Client: What is the target, and where does the binder sit on it?

Consultant: It is CyaY, an iron-sulfur cluster assembly protein from Burkholderia cenocepacia. The site covers a face of its beta sheet and the adjoining loops and helices, and the binder is an antibody Fv. All structures and outcomes here come from computation, not from an assay.

Client: Here are the sequences, numbered sequentially along each chain.

Target: MSDTEYLARAEAVLAAVERTVDVANDGDHDIDLERNGSVLTLTFENGSKIIVNLQPPMKEVWIAAKAGGFHYRFIDGEWRDTRTGTEFFSALTDYATQQAGLPITFSA

Starting binder: VH: EVQLVQSGAEVKKPGASVKVSCKASGYNITYYPTHWVRQAPGQGLEWIGGIVPVLDLTIYRRKFQGRVTMTADTSTSTVYMELSSLRSEDTAVYYCAREYGDYLDYWGQGTLVTVSS VL: DVQVTQSPSSLSASVGDRVTITCRSSQSPESILIIITISWYLHKPGKAPQLLIYETSKRASGVPDRFSGSGSGTDFTLTISSLQPEDFATYYCMQLLIYRVTFGQGTKVEIK

For the first step, would you keep or drop the variant with leucine in place of light Pro29?

Consultant: Keep it; predicted binding improves. Neither residue holds a steady target contact from this CDR-L1 position. Nearby, light Leu33 gains packing against the target's Thr86 and Asp94, while the target's Arg83 loses a backbone hydrogen bond with light Ile35 and contact with light Glu55. Removing proline may let the loop settle differently. This variant becomes the parent sequence, the running best on which swaps are made and judged.

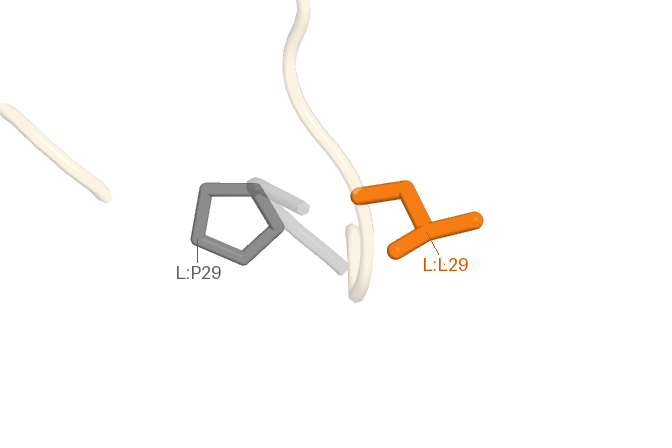
Leucine in place of light Pro29, old side chain gray and new orange, with no target residue (blue in the close-ups) near enough to draw. These views use one predicted model apiece and draw its polar contacts as dashes; some don't hold up in repeat predictions, and the text doesn't count them.

Client: Is phenylalanine in place of heavy Tyr100 something I'd regret ordering?

Consultant: Probably; predicted binding gets far worse. This CDR-H3 tyrosine lies against the target's Trp62 and His71, and phenylalanine yields no reliable pose. A polar group on the ring seems to matter, although the starting design's hydrogen bond from this tyrosine to the target's Glu60 is not steady in the parent sequence.

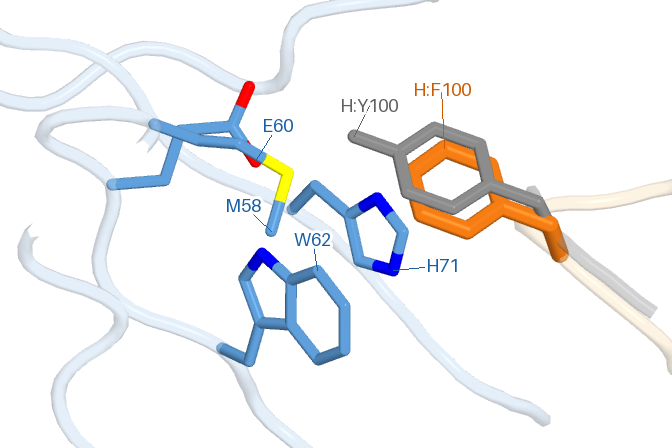
Phenylalanine in place of heavy Tyr100, with target Met58, Glu60, Trp62 and His71.

Client: Does glutamine in place of heavy Asp102 strengthen predicted binding?

Consultant: No, modelled binding gets far weaker. The aspartate, also in CDR-H3, forms a salt bridge with the target's Arg83. With glutamine, the binder cannot be placed with confidence. Glutamine is longer and neutral, so losing the charge pair is a likely cause.

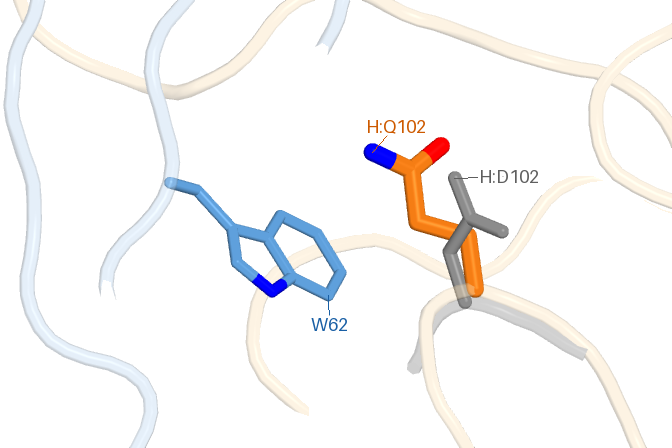
Glutamine in place of heavy Asp102, the old binder overlaid on the new pose, with target Trp62.

Client: Would you keep or drop arginine in place of heavy Thr30?

Consultant: Drop it; computed binding suffers. Neither side chain steadily touches the target from this spot in CDR-H1. Heavy Tyr100 regains its hydrogen bond to the target's Glu60, but heavy Leu55 loses the target's Ala65, and light Leu33 loses the target's Thr86 and Asp94. The cost appears to be indirect.

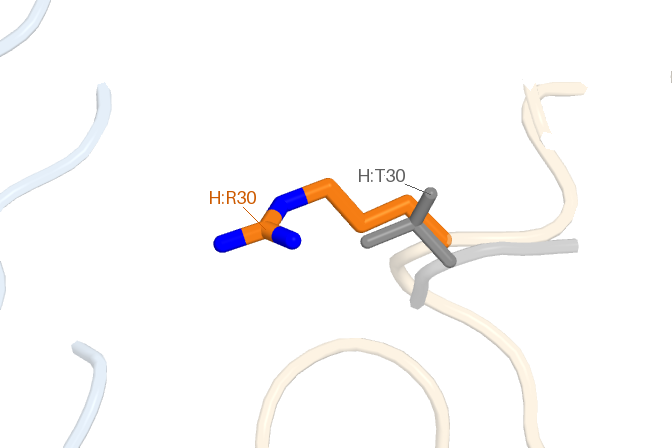
Arginine in place of heavy Thr30, with no target residue near enough to draw.

Client: Would I regret ordering valine in place of heavy Gly101?

Consultant: Not really; predicted binding is about unchanged. Glycine in CDR-H3 only grazes the target's His71 and Arg83, whereas valine rests against both. Among other shifts, light Leu33 leaves the target's Thr86 and Asp94, so gains and losses may cancel. The parent sequence keeps glycine.

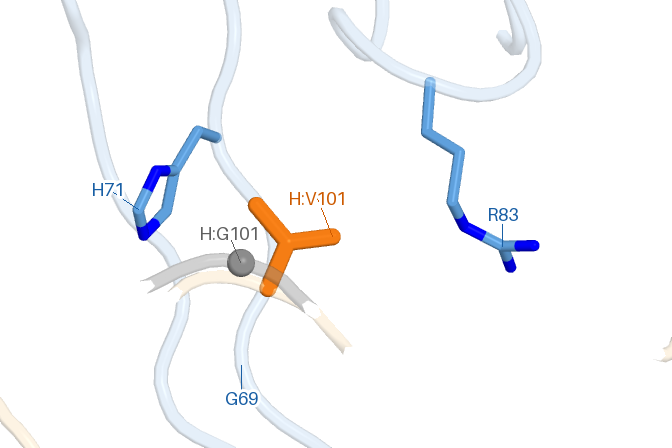
Valine in place of heavy Gly101, with target Gly69, His71 and Arg83.

Client: Is isoleucine in place of heavy Leu55 expected to strengthen binding?

Consultant: No, it is predicted to weaken it greatly. This CDR-H2 leucine fits against the target's Lys49, Ala64 and Ala65, and isoleucine leaves the pose uncertain. The two are alike in size and greasiness, but isoleucine branches nearer the backbone, which suggests that this patch selects for shape.

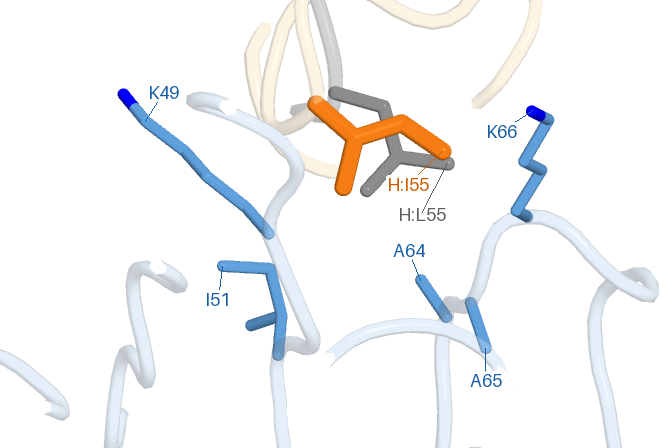
Isoleucine in place of heavy Leu55, with target Lys49, Ile51, Ala64, Ala65 and Lys66.

Client: Would you keep or drop leucine in place of light Ile98?

Consultant: Either way; modelled binding hardly shifts. Both residues meet the target's Ala67 from CDR-L3, so the local contact is preserved. Changes elsewhere, including light Ile32 reaching the target's Thr86 and heavy Leu55 leaving the target's Ala65, bring no net benefit. The swap is not carried forward.

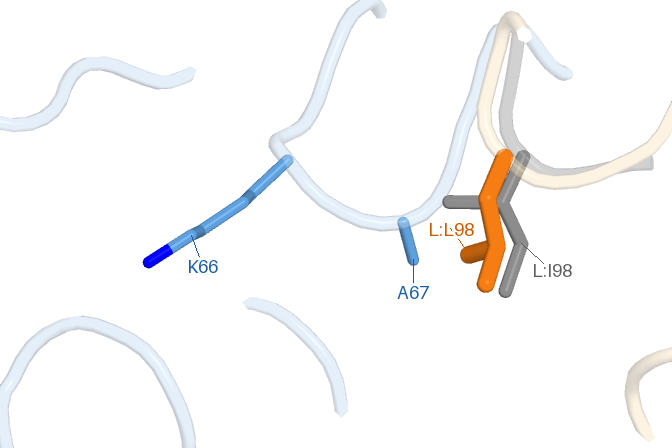
Leucine in place of light Ile98, with target Lys66 and Ala67.

Client: Is leucine in place of light Tyr99 an order I'd regret?

Consultant: Probably; computed binding gets much worse. This CDR-L3 tyrosine hydrogen-bonds to the target's backbone at Ala65 and Gly68 and lies against that glycine. The leucine variant has no trustworthy pose, plausibly because its side chain offers neither a flat ring nor a hydrogen-bonding group.

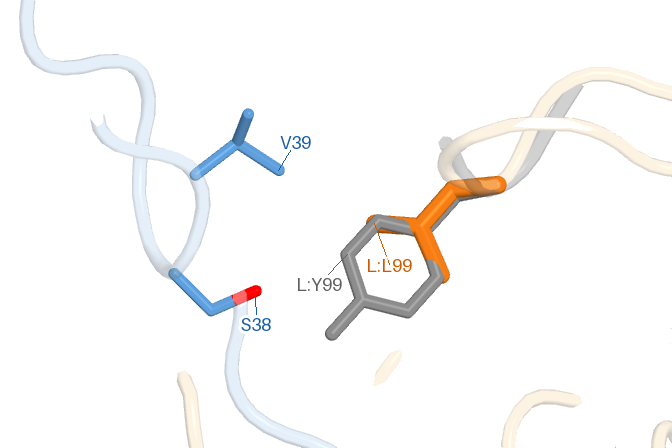
Leucine in place of light Tyr99, the old binder overlaid on the new pose, with target Ser38 and Val39.

Client: Does glutamate in place of heavy Tyr32 strengthen modelled binding?

Consultant: No, predicted binding falls sharply. The CDR-H1 tyrosine leans on the target's Trp62, and no dependable pose emerges with glutamate. A carboxylate is probably a poor substitute for an aromatic ring against tryptophan, since burying a charge is costly.

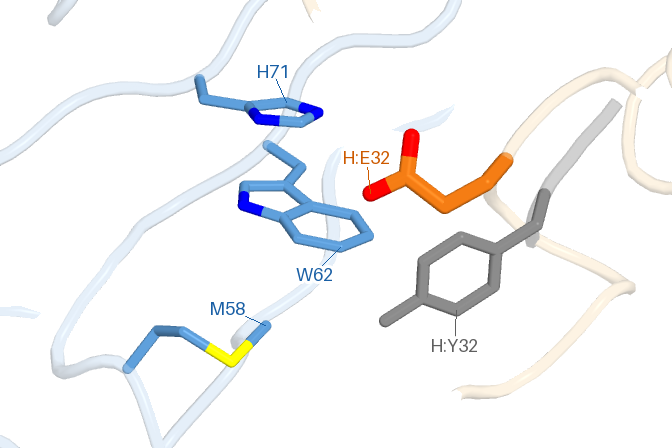
Glutamate in place of heavy Tyr32, with target Met58, Trp62 and His71.

Client: Would you keep the variant with tyrosine in place of heavy Val54, or drop it?

Consultant: Drop it; predicted binding suffers badly. Valine in CDR-H2 makes a hydrophobic contact with Ile51 on the target's sheet. With tyrosine the docking becomes uncertain, perhaps because the large ring has no room there.

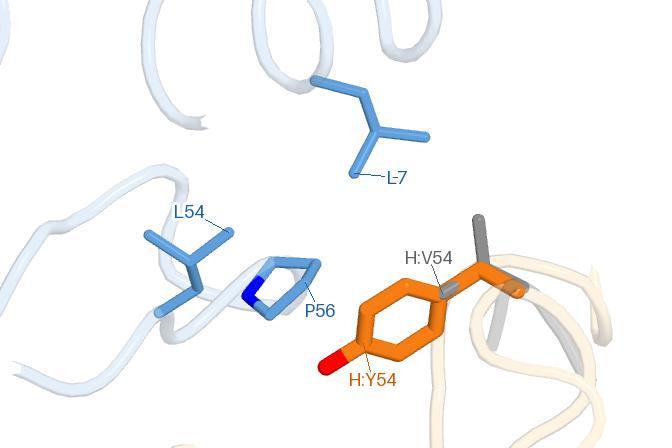
Tyrosine in place of heavy Val54, the old binder overlaid on the new pose, with target Leu7, Leu54 and Pro56.

Client: Would I regret ordering histidine in place of heavy Tyr100?

Consultant: Probably; modelled binding gets worse, though less so than with phenylalanine. Histidine keeps the contacts with the target's Trp62 and His71. Elsewhere, heavy Tyr31 loses the target's Asn53 and light Glu55 gains the target's Arg83. A smaller polar ring seems to do only part of tyrosine's job.

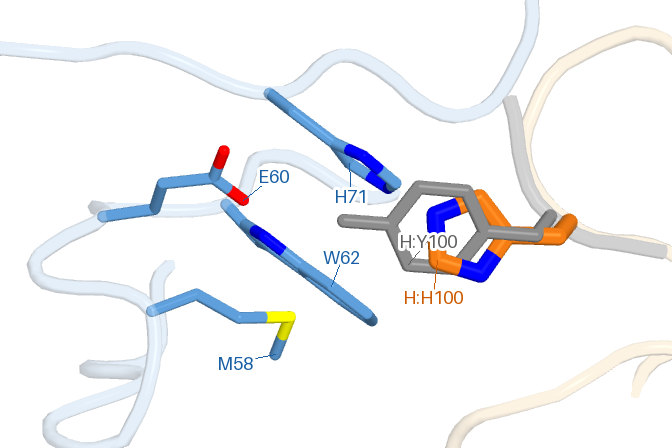
Histidine in place of heavy Tyr100, with target Met58, Glu60, Trp62 and His71.

Client: Is lysine in place of heavy Val54 predicted to strengthen binding?

Consultant: No, computed binding gets far weaker. Where valine sits against the target's Ile51, lysine gives no convincing pose. Together with the tyrosine step, this suggests a need for a compact, nonpolar side chain.

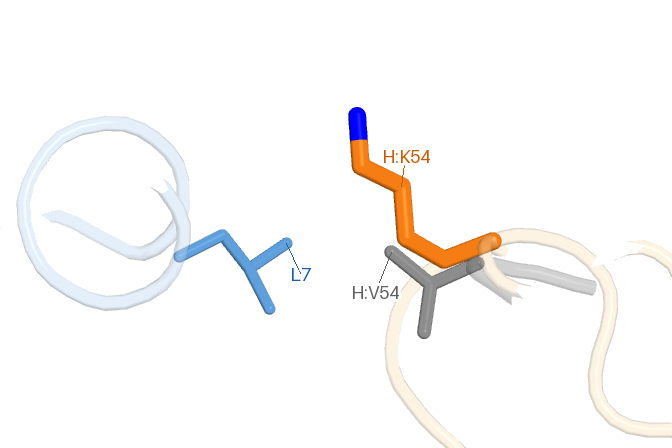
Lysine in place of heavy Val54, the old binder overlaid on the new pose, with target Leu7.

Client: Would you keep or drop alanine in place of light Ile98?

Consultant: Keep it; predicted binding improves greatly. Isoleucine presses on the target's Ala67, while alanine only brushes the target's Lys66, Ala67 and Gly68. Light Glu55 gains the target's Arg83 and heavy Leu55 loses the target's Ala65, but both shifts also occur with leucine here, so they don't explain the gain. Less bulk may let CDR-L3 sit more comfortably against the target's loop. Alanine joins light Leu29 in the parent sequence.

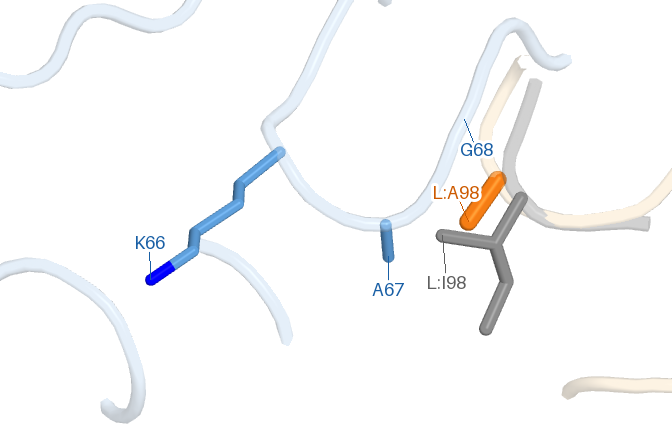
Alanine in place of light Ile98, with target Lys66, Ala67 and Gly68.

Client: Is lysine in place of light Tyr99 something I'd regret ordering?

Consultant: Probably; expected binding gets far worse. Tyrosine still bonds to the target's backbone at Ala65 and Gly68 in this parent sequence, and the lysine variant cannot be placed reliably. Lysine can donate hydrogen bonds, but a flexible, charged chain apparently cannot stand in for a rigid ring.

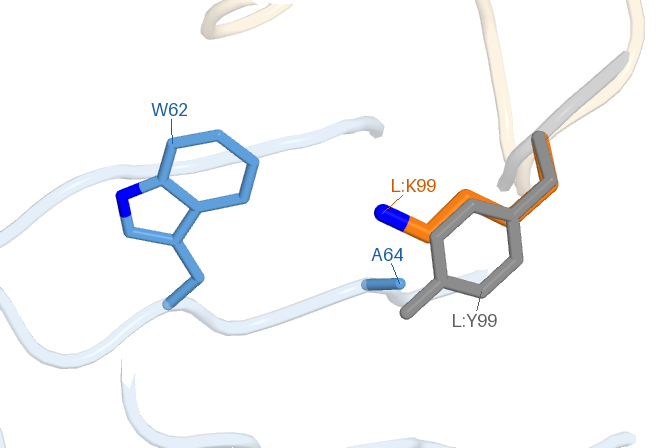
Lysine in place of light Tyr99, the old binder overlaid on the new pose, with target Trp62 and Ala64.

Client: Does glycine in place of light Ile32 strengthen computed binding?

Consultant: No, predicted binding stays about the same. This CDR-L1 isoleucine touches the target's Thr86 and shares a backbone hydrogen bond with it, whereas glycine has no steady contact. Light Leu33 also loses the target's Thr86 and Ala91. The contacts don't explain why this costs so little. Isoleucine stays.

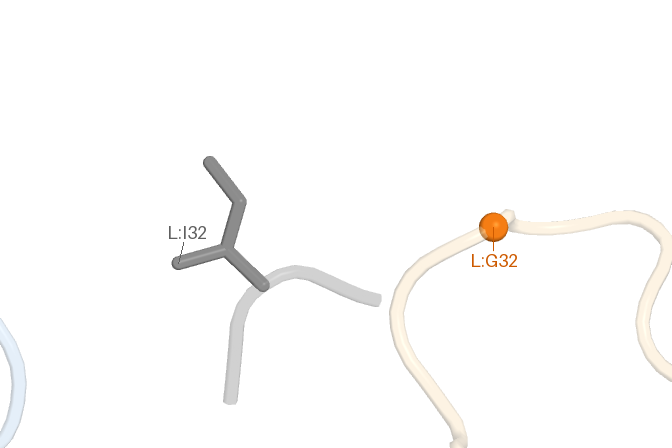
Glycine in place of light Ile32, the old binder overlaid on the new pose, with no target residue near enough to draw.

Client: Would you keep or drop tryptophan in place of light Tyr99?

Consultant: Drop it; modelled binding suffers, though less than with leucine or lysine. Tryptophan covers the target's Ala64, Gly68 and Gly69, and its hydrogen bonds go to the target's backbone at Ala65 and Lys66 instead of Ala65 and Gly68. An aromatic donor seems to preserve the pose, with tyrosine's geometry fitting better.

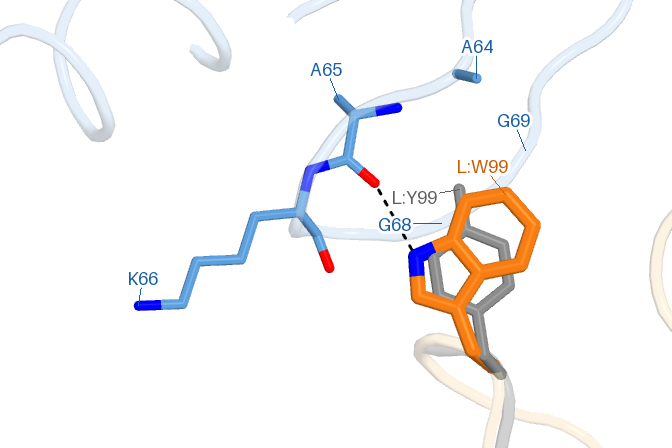
Tryptophan in place of light Tyr99, with target Ala64, Ala65, Lys66, Gly68 and Gly69.

Client: Would I regret ordering histidine in place of light Leu33?

Consultant: No, it improves predicted binding. Leucine in CDR-L1 contacts the target's Thr86, Ala91, Asp94 and Tyr95. Histidine gives up the threonine, keeps the rest and hydrogen-bonds to the target's Ser90. Light Ile34 and light Ala98 settle against the target's Phe70 and Ala67 respectively, while light Ile32 loses its backbone bond to the target's Thr86. A ring that both packs and hydrogen-bonds probably suits this partly polar helix. Histidine enters the parent sequence.

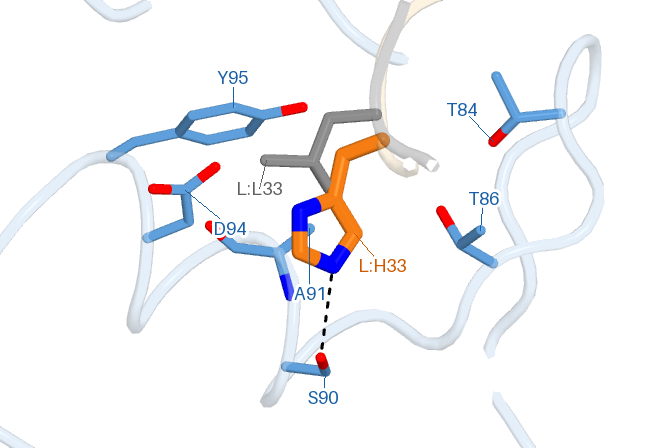
Histidine in place of light Leu33, with target Thr84, Thr86, Ser90, Ala91, Asp94 and Tyr95.

Client: Is asparagine in place of heavy Gly101 expected to strengthen binding?

Consultant: No, computed binding gets slightly weaker. Asparagine hydrogen-bonds to the target's His71 and rests on its Arg83, both of which glycine only skims, but light Ala98 loses the target's Ala67. As with valine, filling this space may cost contact elsewhere. Glycine stays.

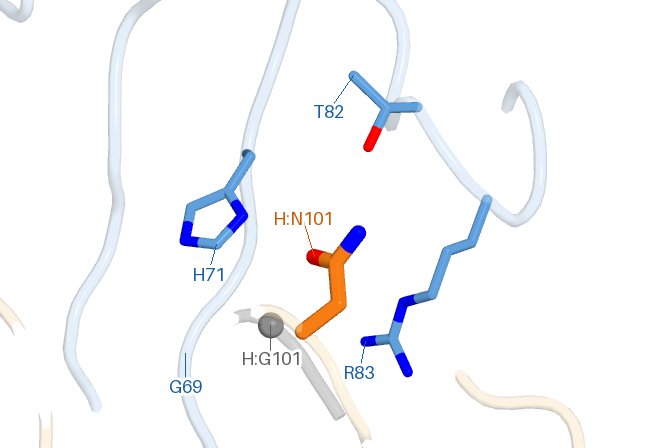
Asparagine in place of heavy Gly101, with target Gly69, His71, Thr82 and Arg83.

Client: Would you keep or drop lysine in place of light Ile35?

Consultant: Either way; predicted binding barely moves. Isoleucine in CDR-L1 sits against the target's Thr84, while lysine merely grazes the target's Arg83 and Thr84. Heavy Tyr31 gains the target's Trp62, and light His33 adds a backbone hydrogen bond with the target's Tyr95, which may compensate. The parent sequence is unchanged.

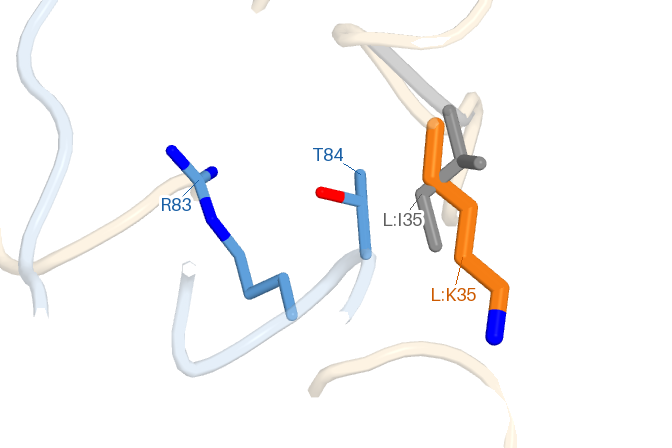
Lysine in place of light Ile35, with target Arg83 and Thr84.

Client: Which design comes out best overall?

Consultant: The one with leucine in place of light Pro29, histidine in place of light Leu33 and alanine in place of light Ile98. It is predicted to bind far better than the start, and its interface is modelled with confidence.

Its sequence is: VH: EVQLVQSGAEVKKPGASVKVSCKASGYNITYYPTHWVRQAPGQGLEWIGGIVPVLDLTIYRRKFQGRVTMTADTSTSTVYMELSSLRSEDTAVYYCAREYGDYLDYWGQGTLVTVSS VL: DVQVTQSPSSLSASVGDRVTITCRSSQSLESIHIIITISWYLHKPGKAPQLLIYETSKRASGVPDRFSGSGSGTDFTLTISSLQPEDFATYYCMQLLAYRVTFGQGTKVEIK

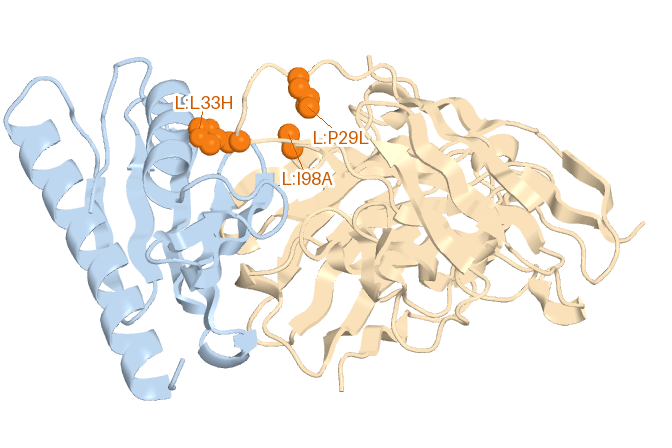
The whole final complex, target pale blue and binder pale orange, with side chains that differ from the start as orange spheres.

Client: So what does this target want from a binder?

Consultant: On the heavy chain, the predictions favor Tyr32 and Tyr100 against the target's Trp62, with the latter also meeting the target's His71, and acidic Asp102 paired with the target's Arg83. They also favor closely fitted hydrophobic residues: heavy Val54 on the target's Ile51, and heavy Leu55 on the target's Lys49, Ala64 and Ala65.

On the light chain, they favor Tyr99 bonding to the target's backbone at Ala65 and Gly68, a small residue at 98, histidine at 33 facing the helix around the target's Ser90, and leucine over proline at 29. Light positions 32 and 35 look more forgiving, though each has only one swap as evidence.

They argue against bulk or charge at heavy 54, isoleucine at heavy 55, an acid at heavy 32, a neutral amide at heavy 102 and arginine at heavy 30, and they show no gain from enlarging heavy Gly101. At heavy 100 and light 99, even the other aromatic residues tried are predicted to bind less well than tyrosine.